# Fitting a two-helix minibinder to head completion nuclease

A single tyrosine stands out on one helical stretch of head completion nuclease, its broad ring surrounded by smaller side chains such as alanine and threonine. This surface and the loops beside it are the site for a 66-residue minibinder made of two helices. Nothing here was measured in an experiment: the structures and the effects on binding are all computational predictions.

The target, which may be one domain of the full protein: MTLPLPSNGKKFKQGIFKPKNLKKYVGQQPIRYLSAWELKFFRWADENPNVVEWASESVIIPYVSPLDHKVHRYYTDGVVAVREGDGVIRKYIIEIKPSAQTVLPVKGKKRMSTMVYETARYAQNQAKWEAARKYAAKHGYEFIILTEKELGV

The starting binder: QKMTAEEKIEEKALKKRLKMLLNMILKAWKQIGTSKDEKRRARLWARISKLLKQAFKVQKKIEALQ

Here is the predicted structure of the unmutated complex.
Amino acid sequence: MTLPLPSNGKKFKQGIFKPKNLKKYVGQQPIRYLSAWELKFFRWADENPNVVEWASESVIIPYVSPLDHKVHRYYTDGVVAVREGDGVIRKYIIEIKPSAQTVLPVKGKKRMSTMVYETARYAQNQAKWEAARKYAAKHGYEFIILTEKELGV
Amino acid sequence: QKMTAEEKIEEKALKKRLKMLLNMILKAWKQIGTSKDEKRRARLWARISKLLKQAFKVQKKIEALQ
């Protein structure tokens, strides 16, 4: 059983990102963004002097999907290494997600079909993020979800 | 457009079951959040998967009546 595909909008902003500071980028090229939110994250990583390295889609994390009990691959949105105020370089695995998808769905006035879909999506995301937190702790990363609140959208 | 009396009774029962399944899924999810025992967490994930499969089947039955 697979997650039904959502219809989430009328168009996606997509393109090729060309960094001003290519030396900091350590991932695959060309660098593709699939949303305006990704583009905003890429610009931040590229332009922030405290970001010493970053990559898009470079960390792949296996997880067991609650939808079919099979191992799937989760491609994270990014990785950044940041020099922080104490002089220590810290590494982060990044997921970009609307804040509404990070909390339990609320029934309210939703159709039952919408509620089933959102519950399945929530469960799948939580399985992915649980695996990501374990992977991050094991490999010297912190796992962080960036929402519209962090990105300013 | 108009369902029979029998179909309306069946639809109501299916909707009640779907609501129950969704509540059970969310309860199991909450229990995962408070558990550090990996065997218990695995059982709870398996339970969520089974309940989701049932919820999709019930939803399909409801859609077939409408």

Each variant is built on the best design so far and compared with it. Substitutions are always in the binder.

## Binder helix 2 and its neighbor

The first variant changes L to M at position 52 and E to D at position 63, both on helix 2. The starting design has no reliable placement on the target, so neither original residue has known partners. The pair is predicted to weaken binding and is dropped. The variant cannot be placed reliably either, which leaves no contacts to explain the loss.

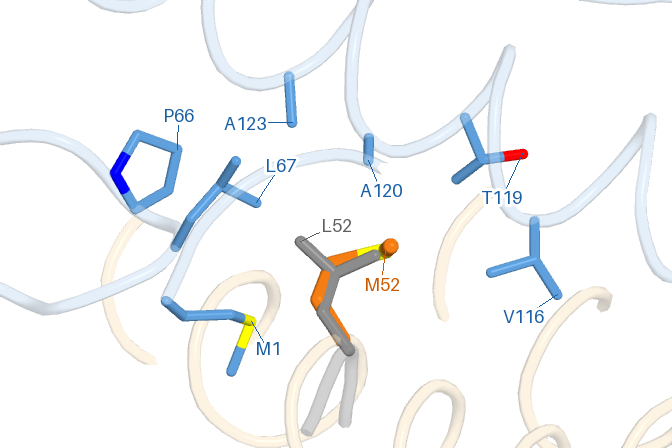
L to M at position 52 near target P66, L67, V116 and A120, with the old side chain gray, the new one orange and target residues blue. These views use one predicted model apiece and draw its polar contacts as dashes; the text counts only contacts that most of the models share.

Next comes K to R at position 39, another helix 2 residue with no assignable contacts. Predicted binding is essentially unchanged, and K39 stays. The positive charge is conserved, and the binder's position remains uncertain.

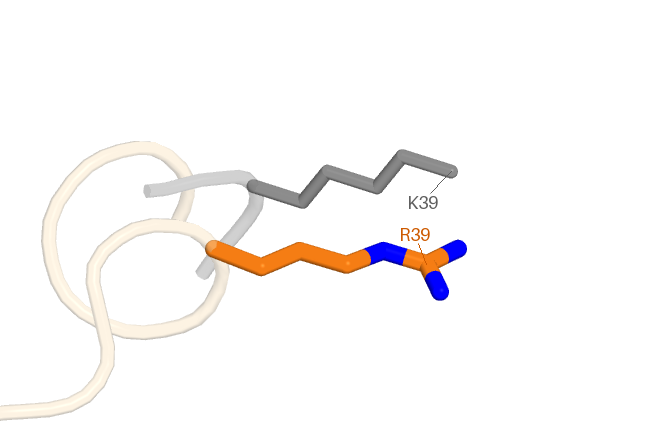
K to R at position 39, with no target residue close enough to be drawn.

On the same helix, E to Q at position 38 is combined with K to H at position 53, again without known partners for the old residues. The computed effect is about neutral, so neither is kept. In this model the binder's H53 rests against target M1 and hydrogen bonds to the backbone of target L67, while Q38 finds no consistent partner. New contacts do not by themselves make a better design.

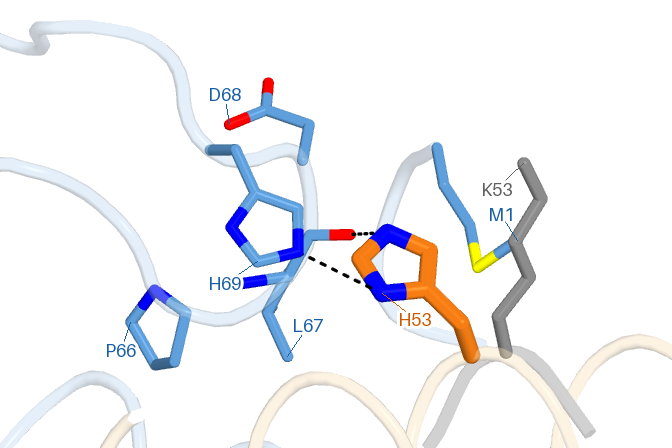
K to H at position 53, near target M1, P66, L67, D68 and H69.

E to Q at position 38 returns, now with A to I at position 46. The starting design offers no dependable contacts for either. Predicted binding stays about the same, and both are set aside. Removing a charge and adding hydrophobic bulk still leaves the binder without a settled orientation.

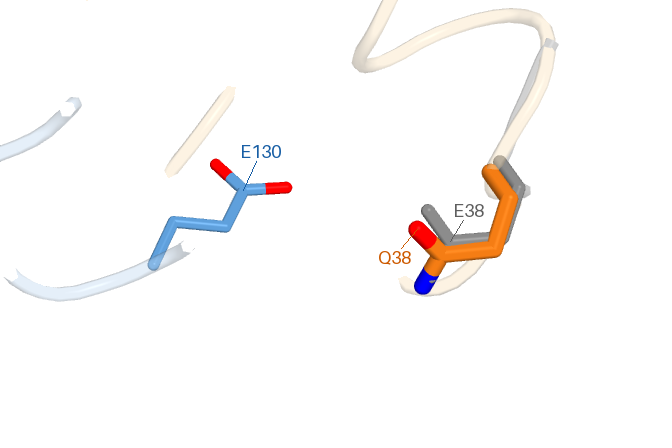
E to Q at position 38 near target E130, with the old binder laid onto the new pose.

Another variant changes L to K at position 22 on helix 1 and R to K at position 41 on helix 2, whose partners are likewise undefined at this stage. It is computed to be unfavorable and is discarded. Putting a charge in place of leucine could spoil a hydrophobic face, but with an uncertain placement and two substitutions, that is only a guess.

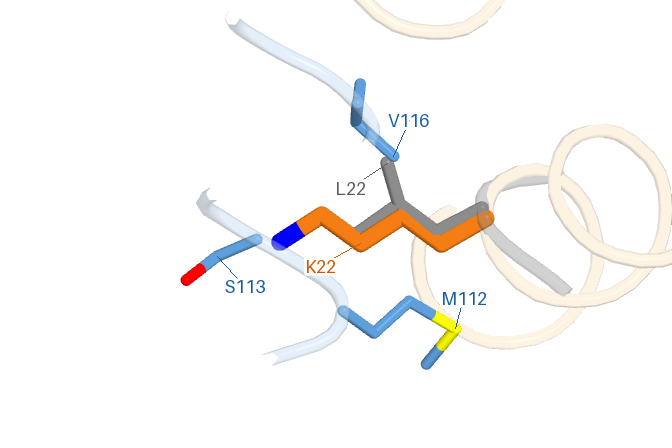
L to K at position 22 near target M112, S113 and V116, with the old binder laid onto the new pose.

## The patch around target V116 and A120

Toward the end of helix 2, V to T at position 58 accompanies Q to N at position 59. Neither old residue has an established contact. Predicted binding is improved, and this becomes the best design so far, with a placement that can now be interpreted. The binder's N59 lies against target S113 and V116, while T58 has no lasting contact. The shorter amide may fit more neatly against the target helix, though an indirect contribution from T58 cannot be excluded.

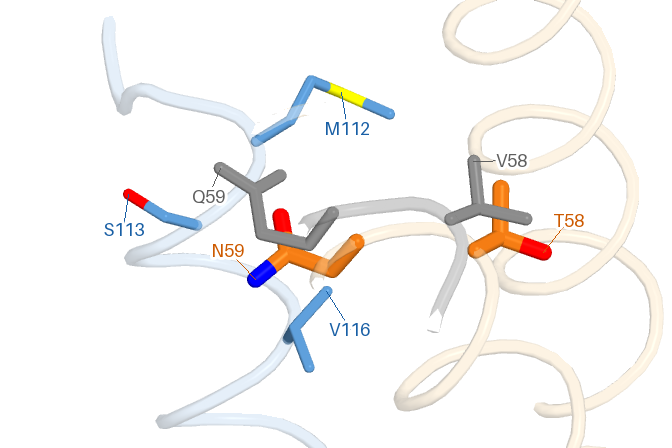
Q to N at position 59 and V to T at position 58, near target M112, S113 and V116.

In this design, binder L52 touches target A120, and binder F56 touches both V116 and A120. A variant enlarges them: L to F at position 52 and F to W at position 56. This is predicted to diminish binding, so both are rejected. The defined placement is lost. Alanine's small side chain lets a partner helix approach closely, and the larger rings may prevent that approach.

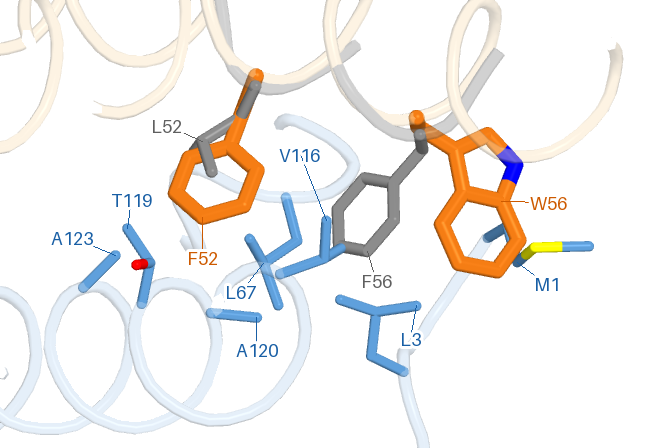
L to F at position 52 and F to W at position 56, near target L67, V116, T119 and A120.

The next pair is L to Q at position 22 and N to F at position 59. The leucine meets target V116 and T119, and the asparagine meets S113 and V116. Predicted binding is sharply reduced, and the pair is abandoned. No trustworthy complex remains. Plausibly glutamine is too polar for this patch or phenylalanine too large for the space beside S113, but the two effects cannot be separated.

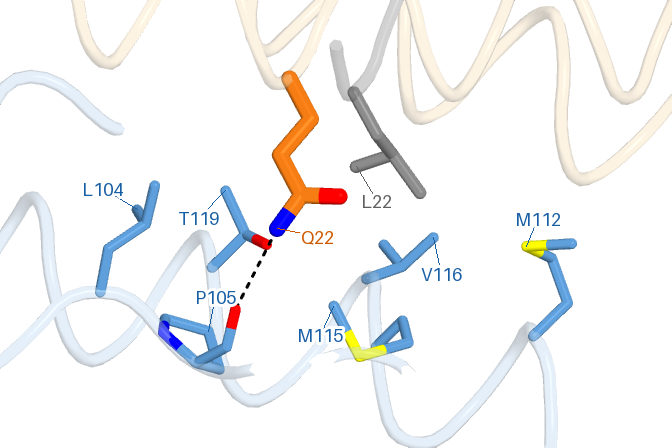
L to Q at position 22, near target M112, M115, V116 and T119.

L to N at position 18 is then tried with L to V at position 52. Binder L18 sits against target M112 and V116, and L52 against A120. Together they are predicted to weaken binding greatly, and both leucines stay. The model no longer settles on an arrangement. Both replacements offer less hydrophobic surface and favor helices less than leucine does, so either packing or helix stability could suffer.

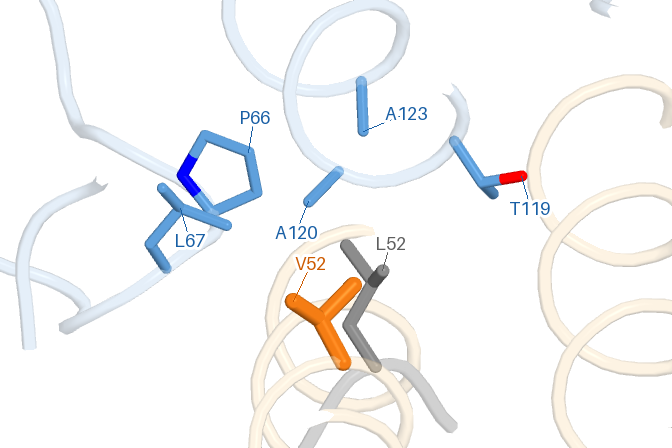
L to V at position 52, near target P66, L67, A120 and A123.

A further variant swaps two side chains, with L to F at position 52 and F to L at position 56. The originals share target A120, and F56 also reaches V116. The swap is computed to be unfavorable and is not retained. Overall composition is identical, yet the placement becomes uncertain, which suggests that the location of the bulk matters. Methionine, phenylalanine and valine at position 52 have all appeared in poorer variants, though always alongside another substitution.

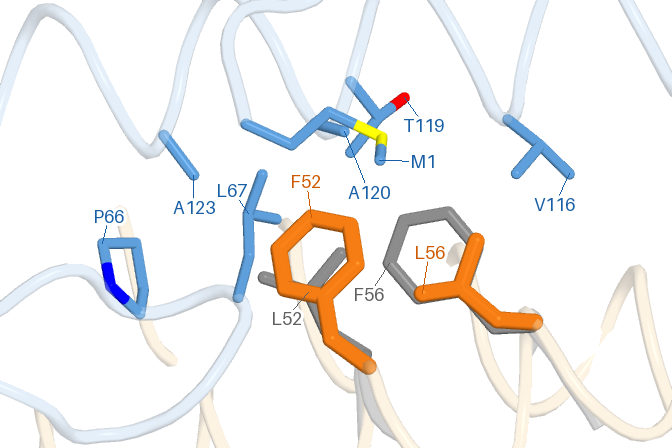
L to F at position 52 and F to L at position 56, near target P66, L67, V116 and A120.

## Helix 1 beside target K107 and M112

On helix 1, K to N at position 19 comes with N to D at position 23. The lysine only grazes target M112, and the asparagine has no regular partner. The pair is predicted to strengthen binding and is carried forward in the best design so far. Binder N19 now hydrogen bonds to target K107, and D23 forms a salt bridge with the same lysine. Elsewhere, binder S49 gains a hydrogen bond to target H69. Removing a positive charge near K107 while adding a negative one probably suits this loop, although neither substitution is tested alone.

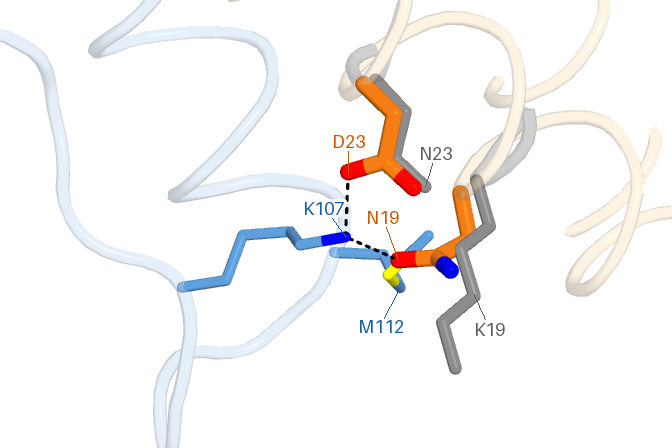
K to N at position 19 and N to D at position 23, near target K107 and M112.

Between those positions, L to Y at position 22 is tested by itself. The leucine nestles among target M115, V116 and T119. Predicted binding falls steeply, so L22 remains. The binder again has no dependable placement, and this time the loss belongs to one substitution. The spot appears to need a medium-sized aliphatic side chain, with tyrosine too bulky or too polar. That reading also fits the poorer variants carrying lysine or glutamine here.

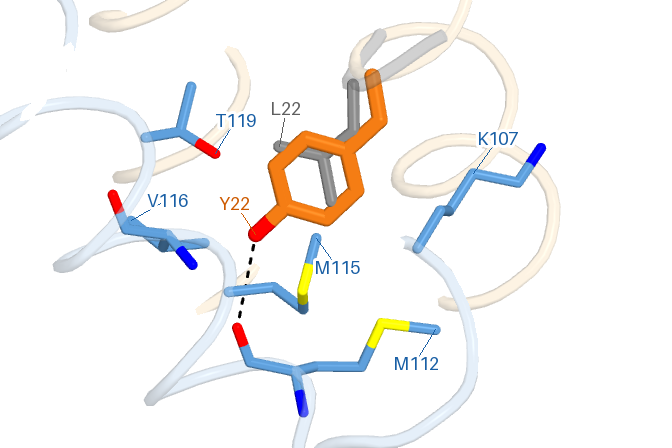
L to Y at position 22, near target K107, M112, M115, V116 and T119.

## The surface at target Y122

Farther along helix 1 comes W to L at position 29. The tryptophan contacts target L104, A123 and Y122, the site's lone tyrosine. This substitution is predicted to boost binding substantially and joins the best design so far. Leucine keeps the same partners. On helix 2, L52 gains contact with target P66 and F56 with target L67, while S49 loses its hydrogen bond and packing with H69. The likely explanation is that the smaller side chain lets the whole binder seat differently, bringing its hydrophobic residues against that loop.

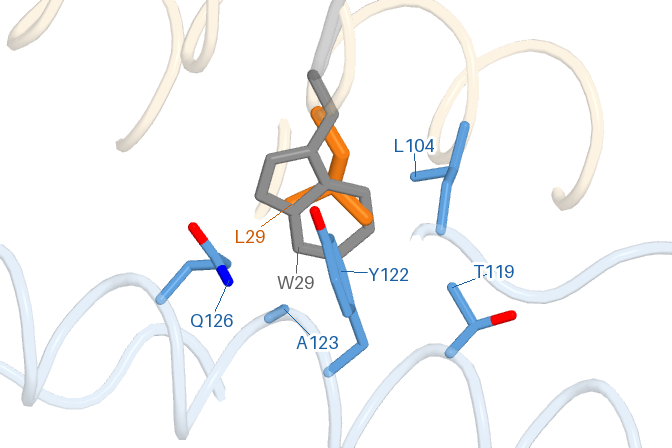
W to L at position 29, near target L104, Y122 and A123.

The same position is varied again with L to K at position 29, replacing the leucine that lies against target L104, Y122 and A123. The change is computed to be highly unfavorable, and leucine is kept. Lysine instead touches target Q126 and hydrogen bonds to it. Binder L26 picks up contacts with target P105, T119 and Y122, but N19 loses its hydrogen bond to K107, W45 loses contact with A123, and F56 leaves L67. The charged side chain seems to avoid the hydrophobic spot and disturb the wider interface. Among the three residues compared here, the compact, nonpolar one fares best.

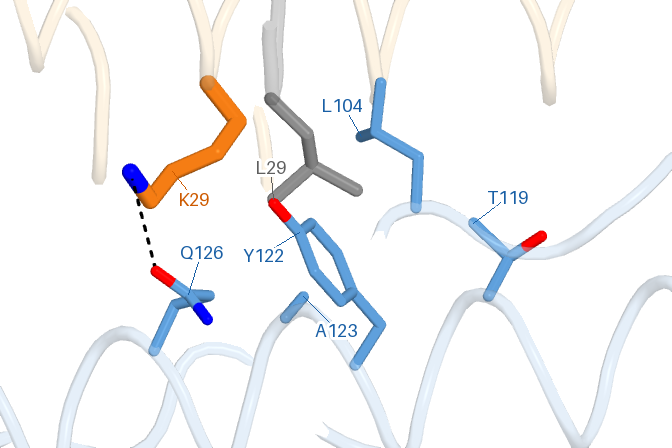
L to K at position 29, near target L104, Y122, A123 and Q126.

## The rim at target K134 and E130

K to R at position 30 is paired with E to D at position 38. The binder's lysine brushes target L104, and its glutamate forms a salt bridge with target K134. Predicted binding is about unchanged, so the best design so far stands. R30 makes fuller contact with L104, while the shorter D38 hardly reaches K134. A gain and a loss may cancel, or both may matter little.

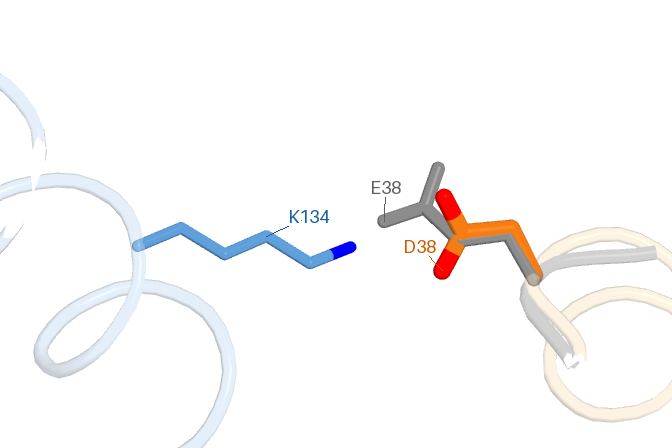
E to D at position 38, near target K134.

Another variant combines K to R at position 15 with R to H at position 41. Binder K15 lies along target M112, and R41 both touches target E130 and forms a salt bridge with it. The computed effect on binding is negligible, and neither substitution is adopted. R15 only skims M112, and H41 makes a hydrogen bond to E130. Binder L26 gains contact with target K107, while F56 loses L67. The hydrogen bond may be an adequate stand-in for the salt bridge at this edge of the site.

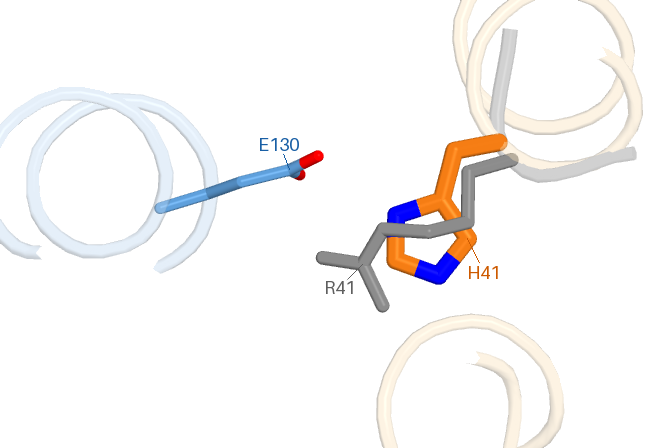
R to H at position 41, near target E130.

## The assembled interface

The best design overall carries K to N at position 19, N to D at position 23, W to L at position 29, V to T at position 58 and Q to N at position 59. Its predicted binding is far better than that of the start, and its interface is modelled with confidence.

The final binder: QKMTAEEKIEEKALKKRLNMLLDMILKALKQIGTSKDEKRRARLWARISKLLKQAFKTNKKIEALQ

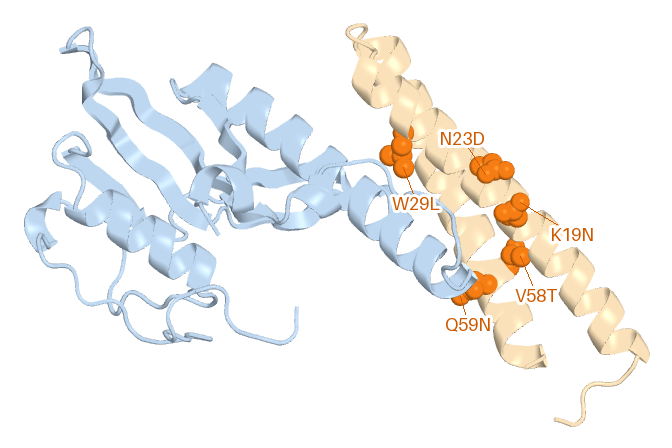
The whole final complex, with the target pale blue, the binder pale orange and the side chains that differ from the start as orange spheres.

The predictions favor a closely fitted hydrophobic face along the target helix. The clearest evidence is for leucine at binder position 22, against target M115, V116 and T119, and at position 29, against L104, Y122 and A123. Binder L18 covers M112 and V116, while L52 and F56 cover A120 and reach P66 and L67, respectively. Those preferences rest on paired substitutions. Binder W45 spans target P66, A123, Q126 and A127 and hydrogen bonds to E130, but it is never varied, so its importance is inferred from contacts alone.

Around this core, the predictions favor N19 and D23 together facing target K107, and the small polar N59 beside S113 and V116, introduced together with T58. The salt bridges from binder E38 to target K134 and from R41 to E130 appear more negotiable. The models argue against tyrosine at position 22, tryptophan at position 29, lysine or glutamine in place of core leucines, and enlarging or swapping the side chains over A120. What this target appears to want is nonpolar side chains of the right size in the middle, with complementary polar groups at the edge.